# Nanobody mutations against a TUDOR domain protein

The target is the hypervirulence associated protein TUDOR domain-containing protein.

Target sequence: MKRGDRVSWIYQGKRTFGVITSIGGKRASIKGPSGGTVTRVGSDDDPIVRIKSESTGNAVLKKRSEVKAAPKRR

Starting nanobody, numbered sequentially along its chain: QVQLQESGGGLVQPGGSLRLSCAASGFTSDDYFMSWVRQAPGEGREWVSSIDAITGSTYYADSVKGRFTIARDNVKNTLYLLMDSLKSDDTAVYYCARYDIQYGRHSWGQGTQVTVSS

This is the structural model for those sequences.
Amino acid sequence: MKRGDRVSWIYQGKRTFGVITSIGGKRASIKGPSGGTVTRVGSDDDPIVRIKSESTGNAVLKKRSEVKAAPKRR
Amino acid sequence: QVQLQESGGGLVQPGGSLRLSCAASGFTSDDYFMSWVRQAPGEGREWVSSIDAITGSTYYADSVKGRFTIARDNVKNTLYLLMDSLKSDDTAVYYCARYDIQYGRHSWGQGTQVTVSS
């Protein structure tokens, strides 16, 4: 699993897709609307991945274990 | 889809206090970040305060630290901004915003006017 890989996860019962922009170590951050920083913490065994959502174009933070590899789009 | 509705704005004298409320409905995710953002006439939007729904951590812009308090009522799905020691520079439309970290969606309310005038 690496930057540029397409991944999927379930959000509110629906399969949702995005592209990995980075794989952080134990910590990753995103900037909220117009300010503020949100940080999520994973672990050595389950690091945080930063994803660009295909649905919204915005950043998503997930643990690596929470996402599946997805086929590239046609 | 989350809907956000602000209330509690009004006219107040310098040194006064107000409590803003933001009622949220229609959302089902717990992993989000809520904020108050303000916009004075002719200005860009300025971040005021945020709260992390998971950790409960609160954050404030330097311009409001010690005067404003952000709080959330999980039972009512309502976000509050308690504003004390108000100054004329606090005059703005105050917006409630929500960012869903697990989907990457932000939602905005329609705003409530706060006017601080002597």

All structures and binding outcomes here are predictions from modelled interfaces, not measurements.

## CDR1 and CDR2 around target R40

Does I54->S in CDR2 reduce binding to the target?

No, predicted binding holds. Binder I54 rests against target R40, whereas serine hydrogen-bonds to it, and binder T28 loses its hydrogen bond to target Q12. The gains and losses appear to cancel. The starting nanobody remains the parent sequence, the best design so far and the base for the next step.

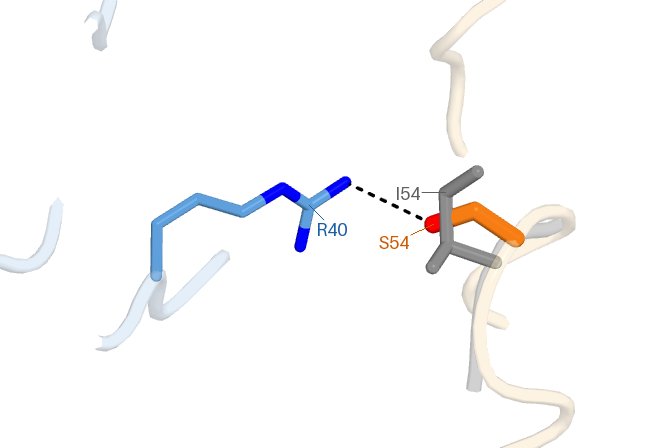
I54->S beside target R40, with the old side chain gray, the new one orange and the target blue. Only one of the repeated predictions is pictured each time, with dashes for its possible hydrogen bonds; the discussion ignores those that don't recur across predictions.

How does D31->Q in CDR1 compare with the parent sequence in affinity?

It is predicted to fall short. Binder D31 forms a salt bridge with target R40, which neutral glutamine cannot do. The lost charge is a plausible cause, although the variant cannot be placed reliably enough to inspect its contacts. D31 stays.

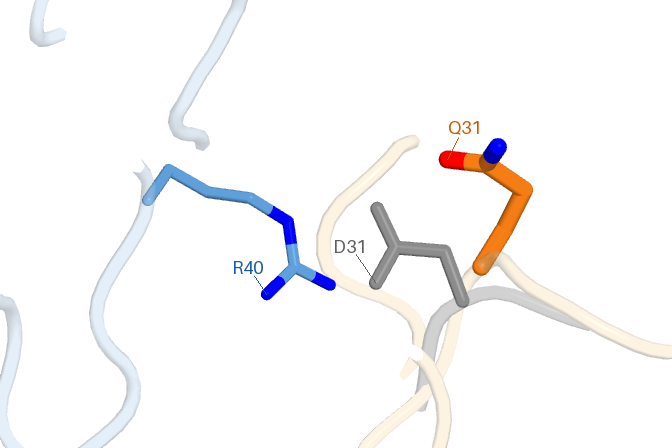
D31->Q beside target R40.

## CDR3 and its CDR1 neighbours

Does the Y99->V variant, in CDR3, retain less affinity than the parent sequence?

Yes, it is predicted to retain less. Binder Y99 lies against target I30, P33 and N58 and hydrogen-bonds to the backbone of A59. Valine is probably too short to span that surface and has no polar side-chain group, but its placement is uncertain. Y99 stays.

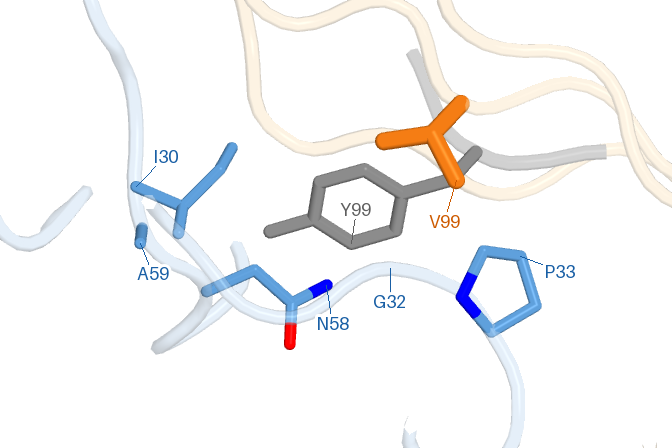
Y99->V among target I30, G32, P33, N58 and A59.

Does H106->E in CDR3 reduce binding?

No, it greatly increases predicted binding. Histidine only leans on target P33. Glutamate contacts both P33 and S34 and hydrogen-bonds to the backbone and side chain of S34, while binder Y99 gains contact with target G32. A carboxylate can accept hydrogen bonds from a backbone amide and a serine hydroxyl together, which likely suits this loop. The variant becomes the parent sequence.

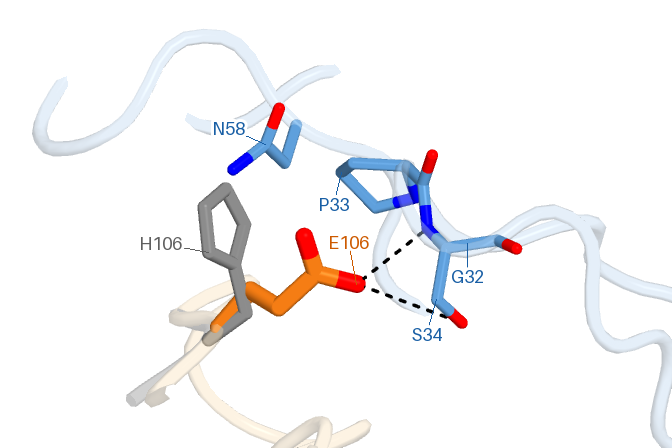
H106->E with target G32, P33, S34 and N58.

How does D31->S in CDR1 compare with the parent sequence?

It falls far short in predicted affinity and is dropped. The salt bridge to target R40 gives way to a glancing contact. Binder V37 also loses contact with target S34, and binder Q102 loses its hydrogen bond to the backbone of target L61. Taken with the glutamine result, this suggests that polarity cannot replace negative charge here.

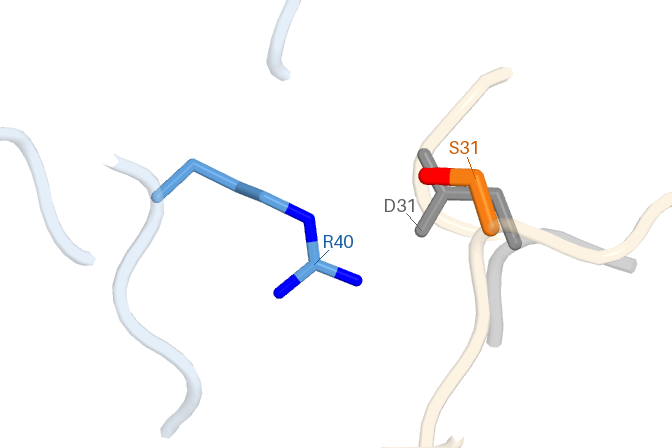
D31->S beside target R40.

Does the E106->F variant, in CDR3, retain less affinity than the parent sequence?

Yes, its computed affinity is far lower. Phenylalanine still covers target P33 and S34 but cannot make glutamate's hydrogen bonds, which likely matter more than coverage. Binder V37 and Y99 lose contacts too, and new ones from binder F33 and Y59 around target T37 do not compensate. E106 stays.

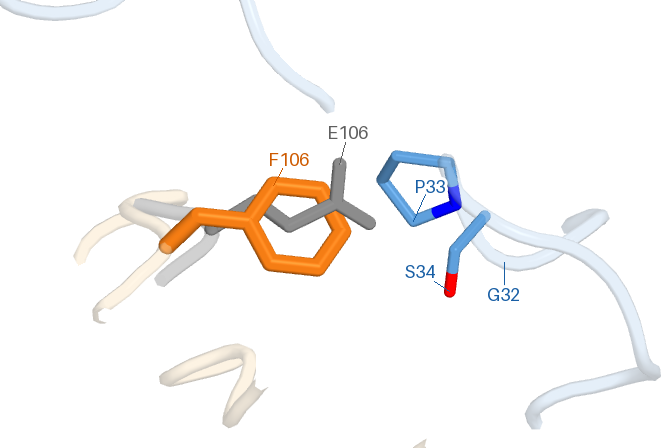
E106->F against target G32, P33 and S34.

Does Y103->M in CDR3 reduce binding?

Yes, it reduces modelled binding, so Y103 stays. Methionine preserves the backbone hydrogen bonds to target S53 and T56 and still meets Y11 and T16, but it loses tyrosine's packing against S55 and T56. Binder Q102's hydrogen bond to target L61 also disappears. The broad ring seems to bridge this patch better than a narrow, flexible chain.

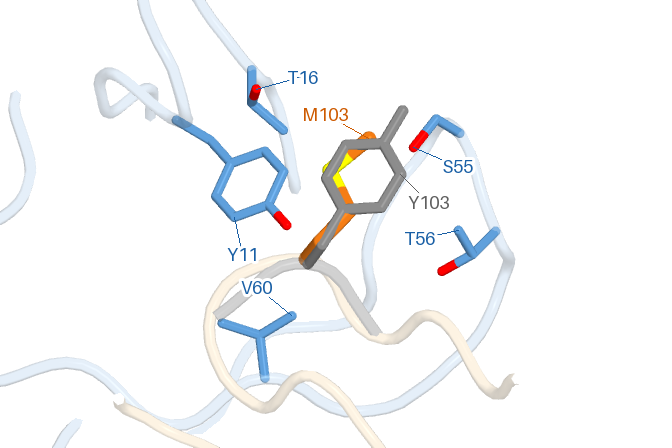
Y103->M among target Y11, T16, S55, T56 and V60.

How does I101->V in CDR3 compare with the parent sequence?

It is predicted to bind better and becomes the new parent sequence. Valine, one carbon smaller, keeps both the packing and the backbone-to-backbone hydrogen bond with target L61. In this model it loses contact with target V38, and binder Y99 loses target I30. The contacts do not explain the gain.

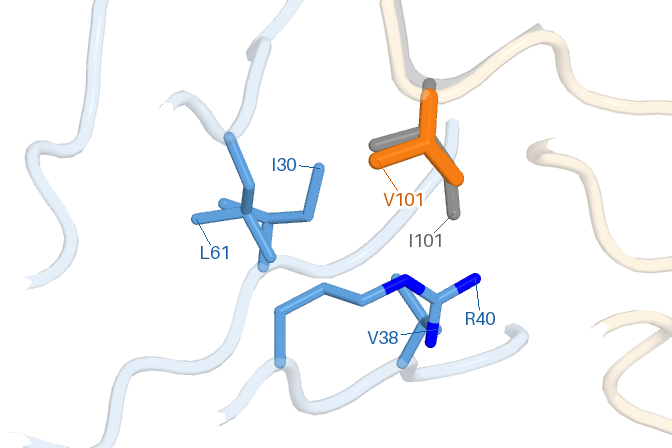
I101->V with target I30, V38, R40 and L61.

Does the E106->M variant retain less affinity than the parent sequence?

Yes, it is expected to retain far less. Methionine touches target P33 but gives up both packing and hydrogen bonding with S34. Binder V37, Y99 and Q102 also shed contacts, while binder F33 and Y59 pick up target T37. Histidine, phenylalanine and methionine all lack the bonds to S34, which points to those bonds as glutamate's advantage. E106 stays.

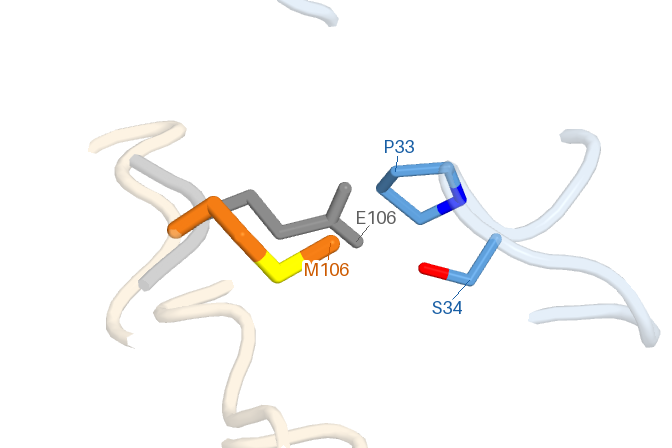
E106->M beside target P33 and S34.

Does Y99->T in CDR3 reduce binding?

Yes, predicted binding falls sharply, and Y99 is kept. Tyrosine now lies against target G32, P33 and N58 and bonds to the backbone of A59. Threonine also carries a hydroxyl, but presumably too close to the main chain to do the same job. The variant gives no dependable bound structure in which to check this.

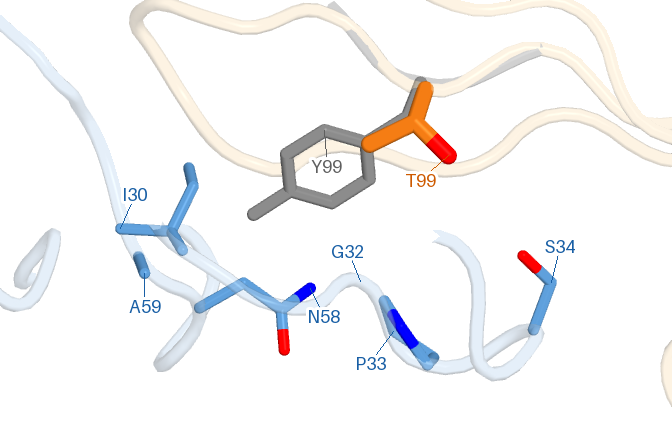
Y99->T laid onto the parent sequence's pose, with target I30, G32, P33, S34, N58 and A59.

How does S35->Y in CDR1 compare with the parent sequence?

Its predicted affinity falls far short, so it is set aside. Binder S35 hydrogen-bonds to target S34, whereas tyrosine merely presses against it. Binder F33 loses target G36, binder V37 loses target S34, and binder Q102 loses its bond to target L61. These scattered losses suggest that the large ring disturbs how the surfaces fit together.

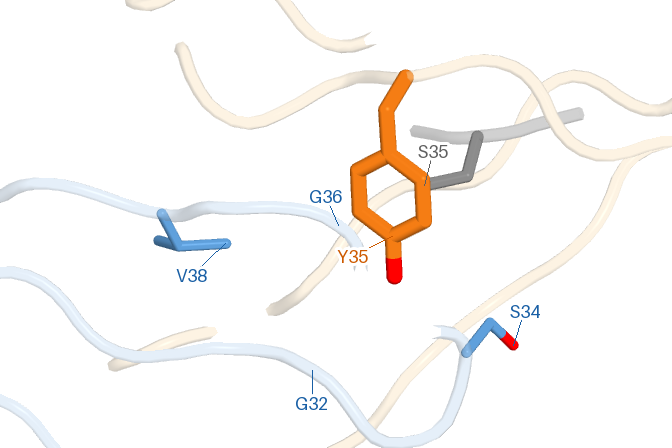
S35->Y with target G32, S34, G36 and V38.

Does the Q102->S variant, in CDR3, retain less affinity than the parent sequence?

No, it is predicted to hold more, and it becomes the parent sequence. Serine keeps the backbone hydrogen bond to target W9, the contact with Y11 and the hydrogen bond to K62. It gives up glutamine's packing against K62 and its bond to the L61 backbone. No new contact explains the gain, though a shorter side chain may lose less freedom on binding.

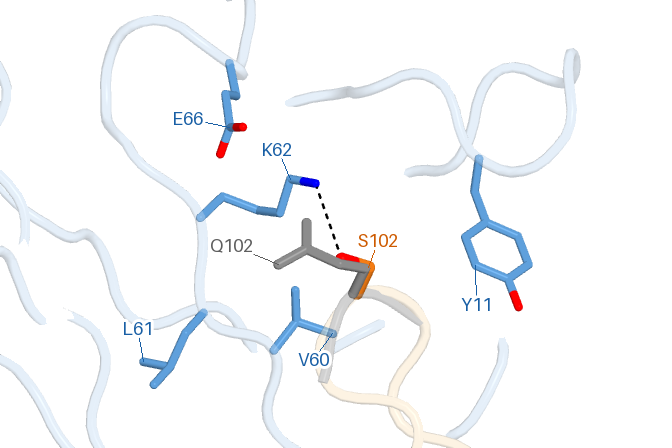
Q102->S among target Y11, V60, L61, K62 and E66.

## Light contacts and the CDR3 core

Does S50->A in CDR2 reduce binding?

Yes, computed binding drops, and S50 stays. Serine only grazes target G36, and alanine makes no consistent contact with the target, while binder Y99 regains target I30. Such small changes leave the result unexplained, although the hydroxyl might support the binder's own local structure.

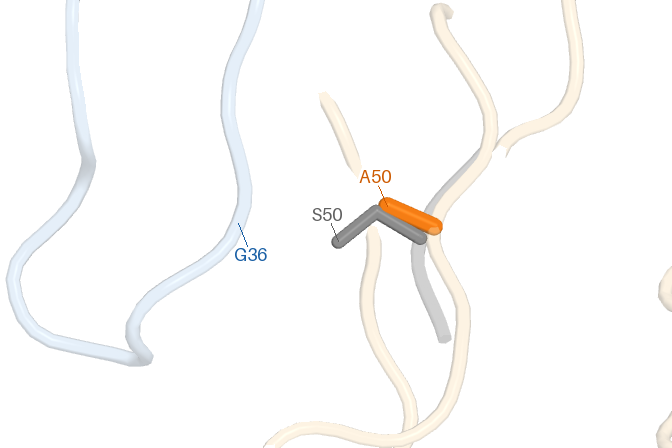
S50->A near target G36.

How does R105->S in CDR3 compare with the parent sequence?

It matches it closely in predicted affinity. Both side chains only brush target T56, so arginine's length and charge seem to add little. Binder Y99 gains contact with target I30 and binder Y103 a backbone hydrogen bond to target S53, without clear benefit. The parent sequence is unchanged.

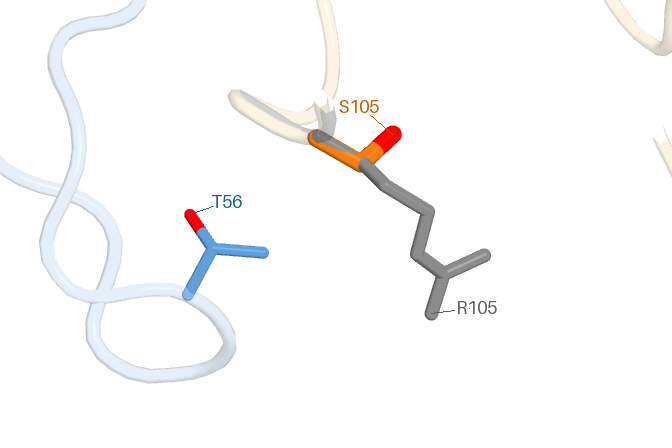
R105->S near target T56.

Does the S102->M variant retain less affinity than the parent sequence?

Yes, the prediction is far less, and S102 stays. Methionine keeps the backbone bond to target W9 and the contact with Y11 but loses the hydrogen bond to K62. Binder V101 also loses a contact with target V38 that the current parent sequence shows. Glutamine and serine both offer the lysine an oxygen, so a polar partner probably matters here.

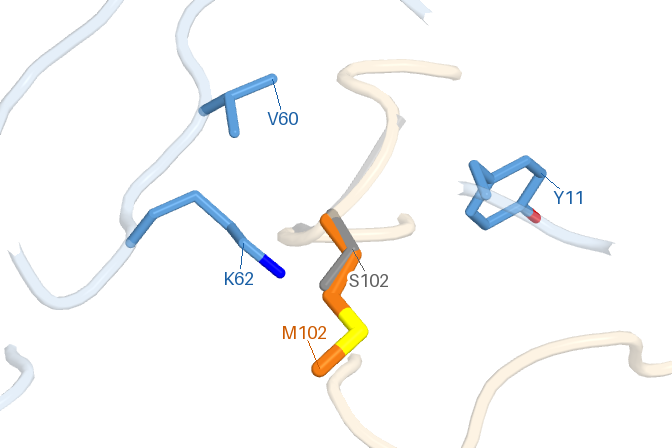
S102->M with target Y11, V60 and K62.

Does Y32->W in CDR1 reduce binding?

Yes, it lowers predicted binding and is not kept. Either ring hardly reaches target R40, so the effect is probably indirect. Binder E106 loses its hydrogen bond to the side chain of target S34 while binder S35 gains one, and binder Y99 trades target G32 for I30. The bulkier ring may shift how the nanobody meets that loop.

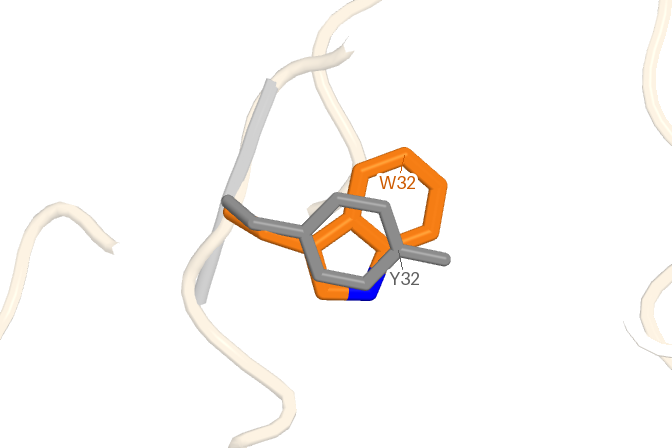
Y32->W, with no target residue close enough to be drawn.

How does Y99->W in CDR3 compare with the parent sequence?

It falls far short in modelled affinity, so Y99 stays. Tryptophan still contacts target P33 and N58 and exchanges G32 for I30, but the hydrogen bond to the A59 backbone is gone. Alongside valine and threonine, it suggests that this position needs tyrosine's combination of a ring and a far-reaching hydroxyl.

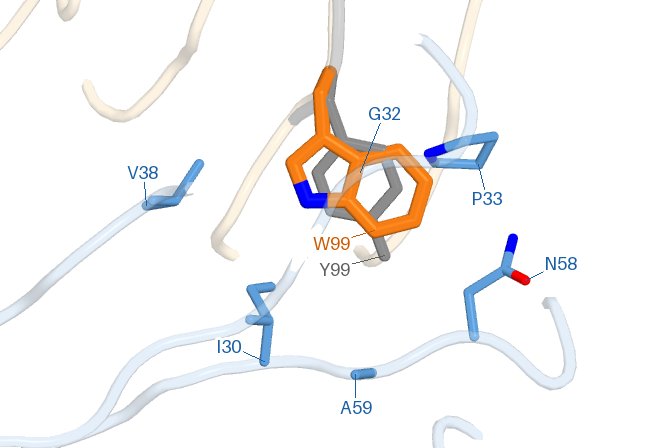
Y99->W among target I30, G32, P33, V38, N58 and A59.

Does the S35->L variant, in CDR1, retain less affinity than the parent sequence?

No, it is predicted to retain about the same. Serine now only skims target S34 and G36, while leucine settles against G36 and V38. Elsewhere, binder F33 shifts from target G36 to T39 and R40, binder R45 gains target S34, and binder W47 and I54 lose contacts. The interface apparently adjusts to leucine better than to tyrosine, but without net gain, so S35 stays.

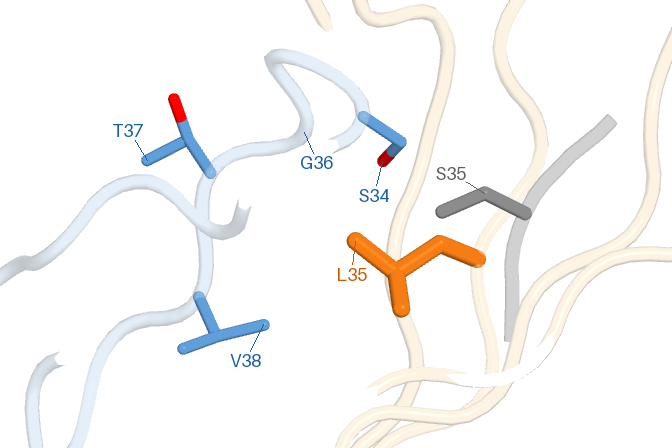
S35->L with target S34, G36, T37 and V38.

Does Y32->F in CDR1 reduce binding?

No, predicted binding holds. Both rings make only marginal contact with target R40, and no other contacts change. The hydroxyl therefore seems dispensable, and the earlier tryptophan result more likely reflects size or shape. The parent sequence is unchanged.

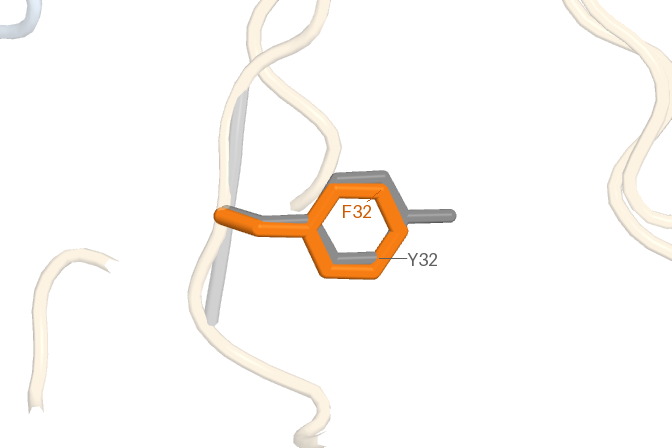
Y32->F, with no target residue near enough to be shown.

## The whole interface

The best design carries I101->V + Q102->S + H106->E. It is predicted to bind far better than the starting nanobody, and its interface is modelled with confidence.

Its sequence: QVQLQESGGGLVQPGGSLRLSCAASGFTSDDYFMSWVRQAPGEGREWVSSIDAITGSTYYADSVKGRFTIARDNVKNTLYLLMDSLKSDDTAVYYCARYDVSYGRESWGQGTQVTVSS

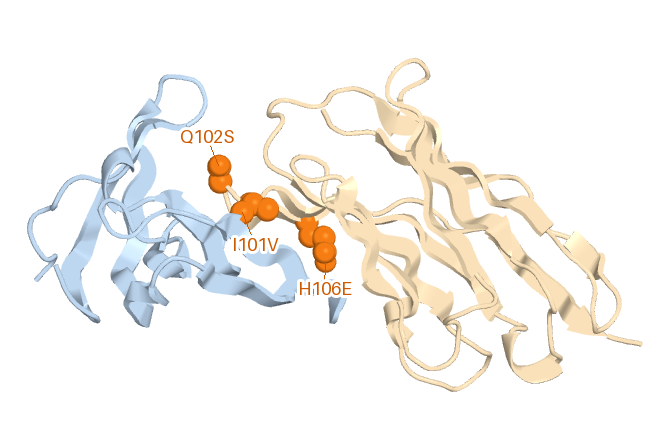
The final complex, with the target pale blue, the binder pale orange and the side chains that differ from the start as orange spheres.

The predictions favor an interface carried mainly by CDR3. Glutamate at binder position 106 hydrogen-bonds to target S34, and tyrosine at 99 lies against target P33 and N58 while reaching the A59 backbone. Valine is preferred to isoleucine at 101, against target L61. Position 102 favors a small polar side chain that bonds to target K62, and 103 favors tyrosine's broad ring across target Y11, T16, S55 and T56.

Outside CDR3, the predictions favor a negative charge at binder position 31, facing target R40. Binder D52 also pairs with that arginine, and binder F33, V37, W47 and W108 cover the target stretch from S34 to V38, though none of these is varied here. Serine is preferred to alanine at binder position 50, while I54->S, R105->S, S35->L and Y32->F are each tolerated.

The changes to avoid, by these predictions, are neutralizing binder D31, putting hydrophobic side chains at 102 or 106, shrinking or enlarging Y99, and adding a bulky ring at 35 or a larger one at 32.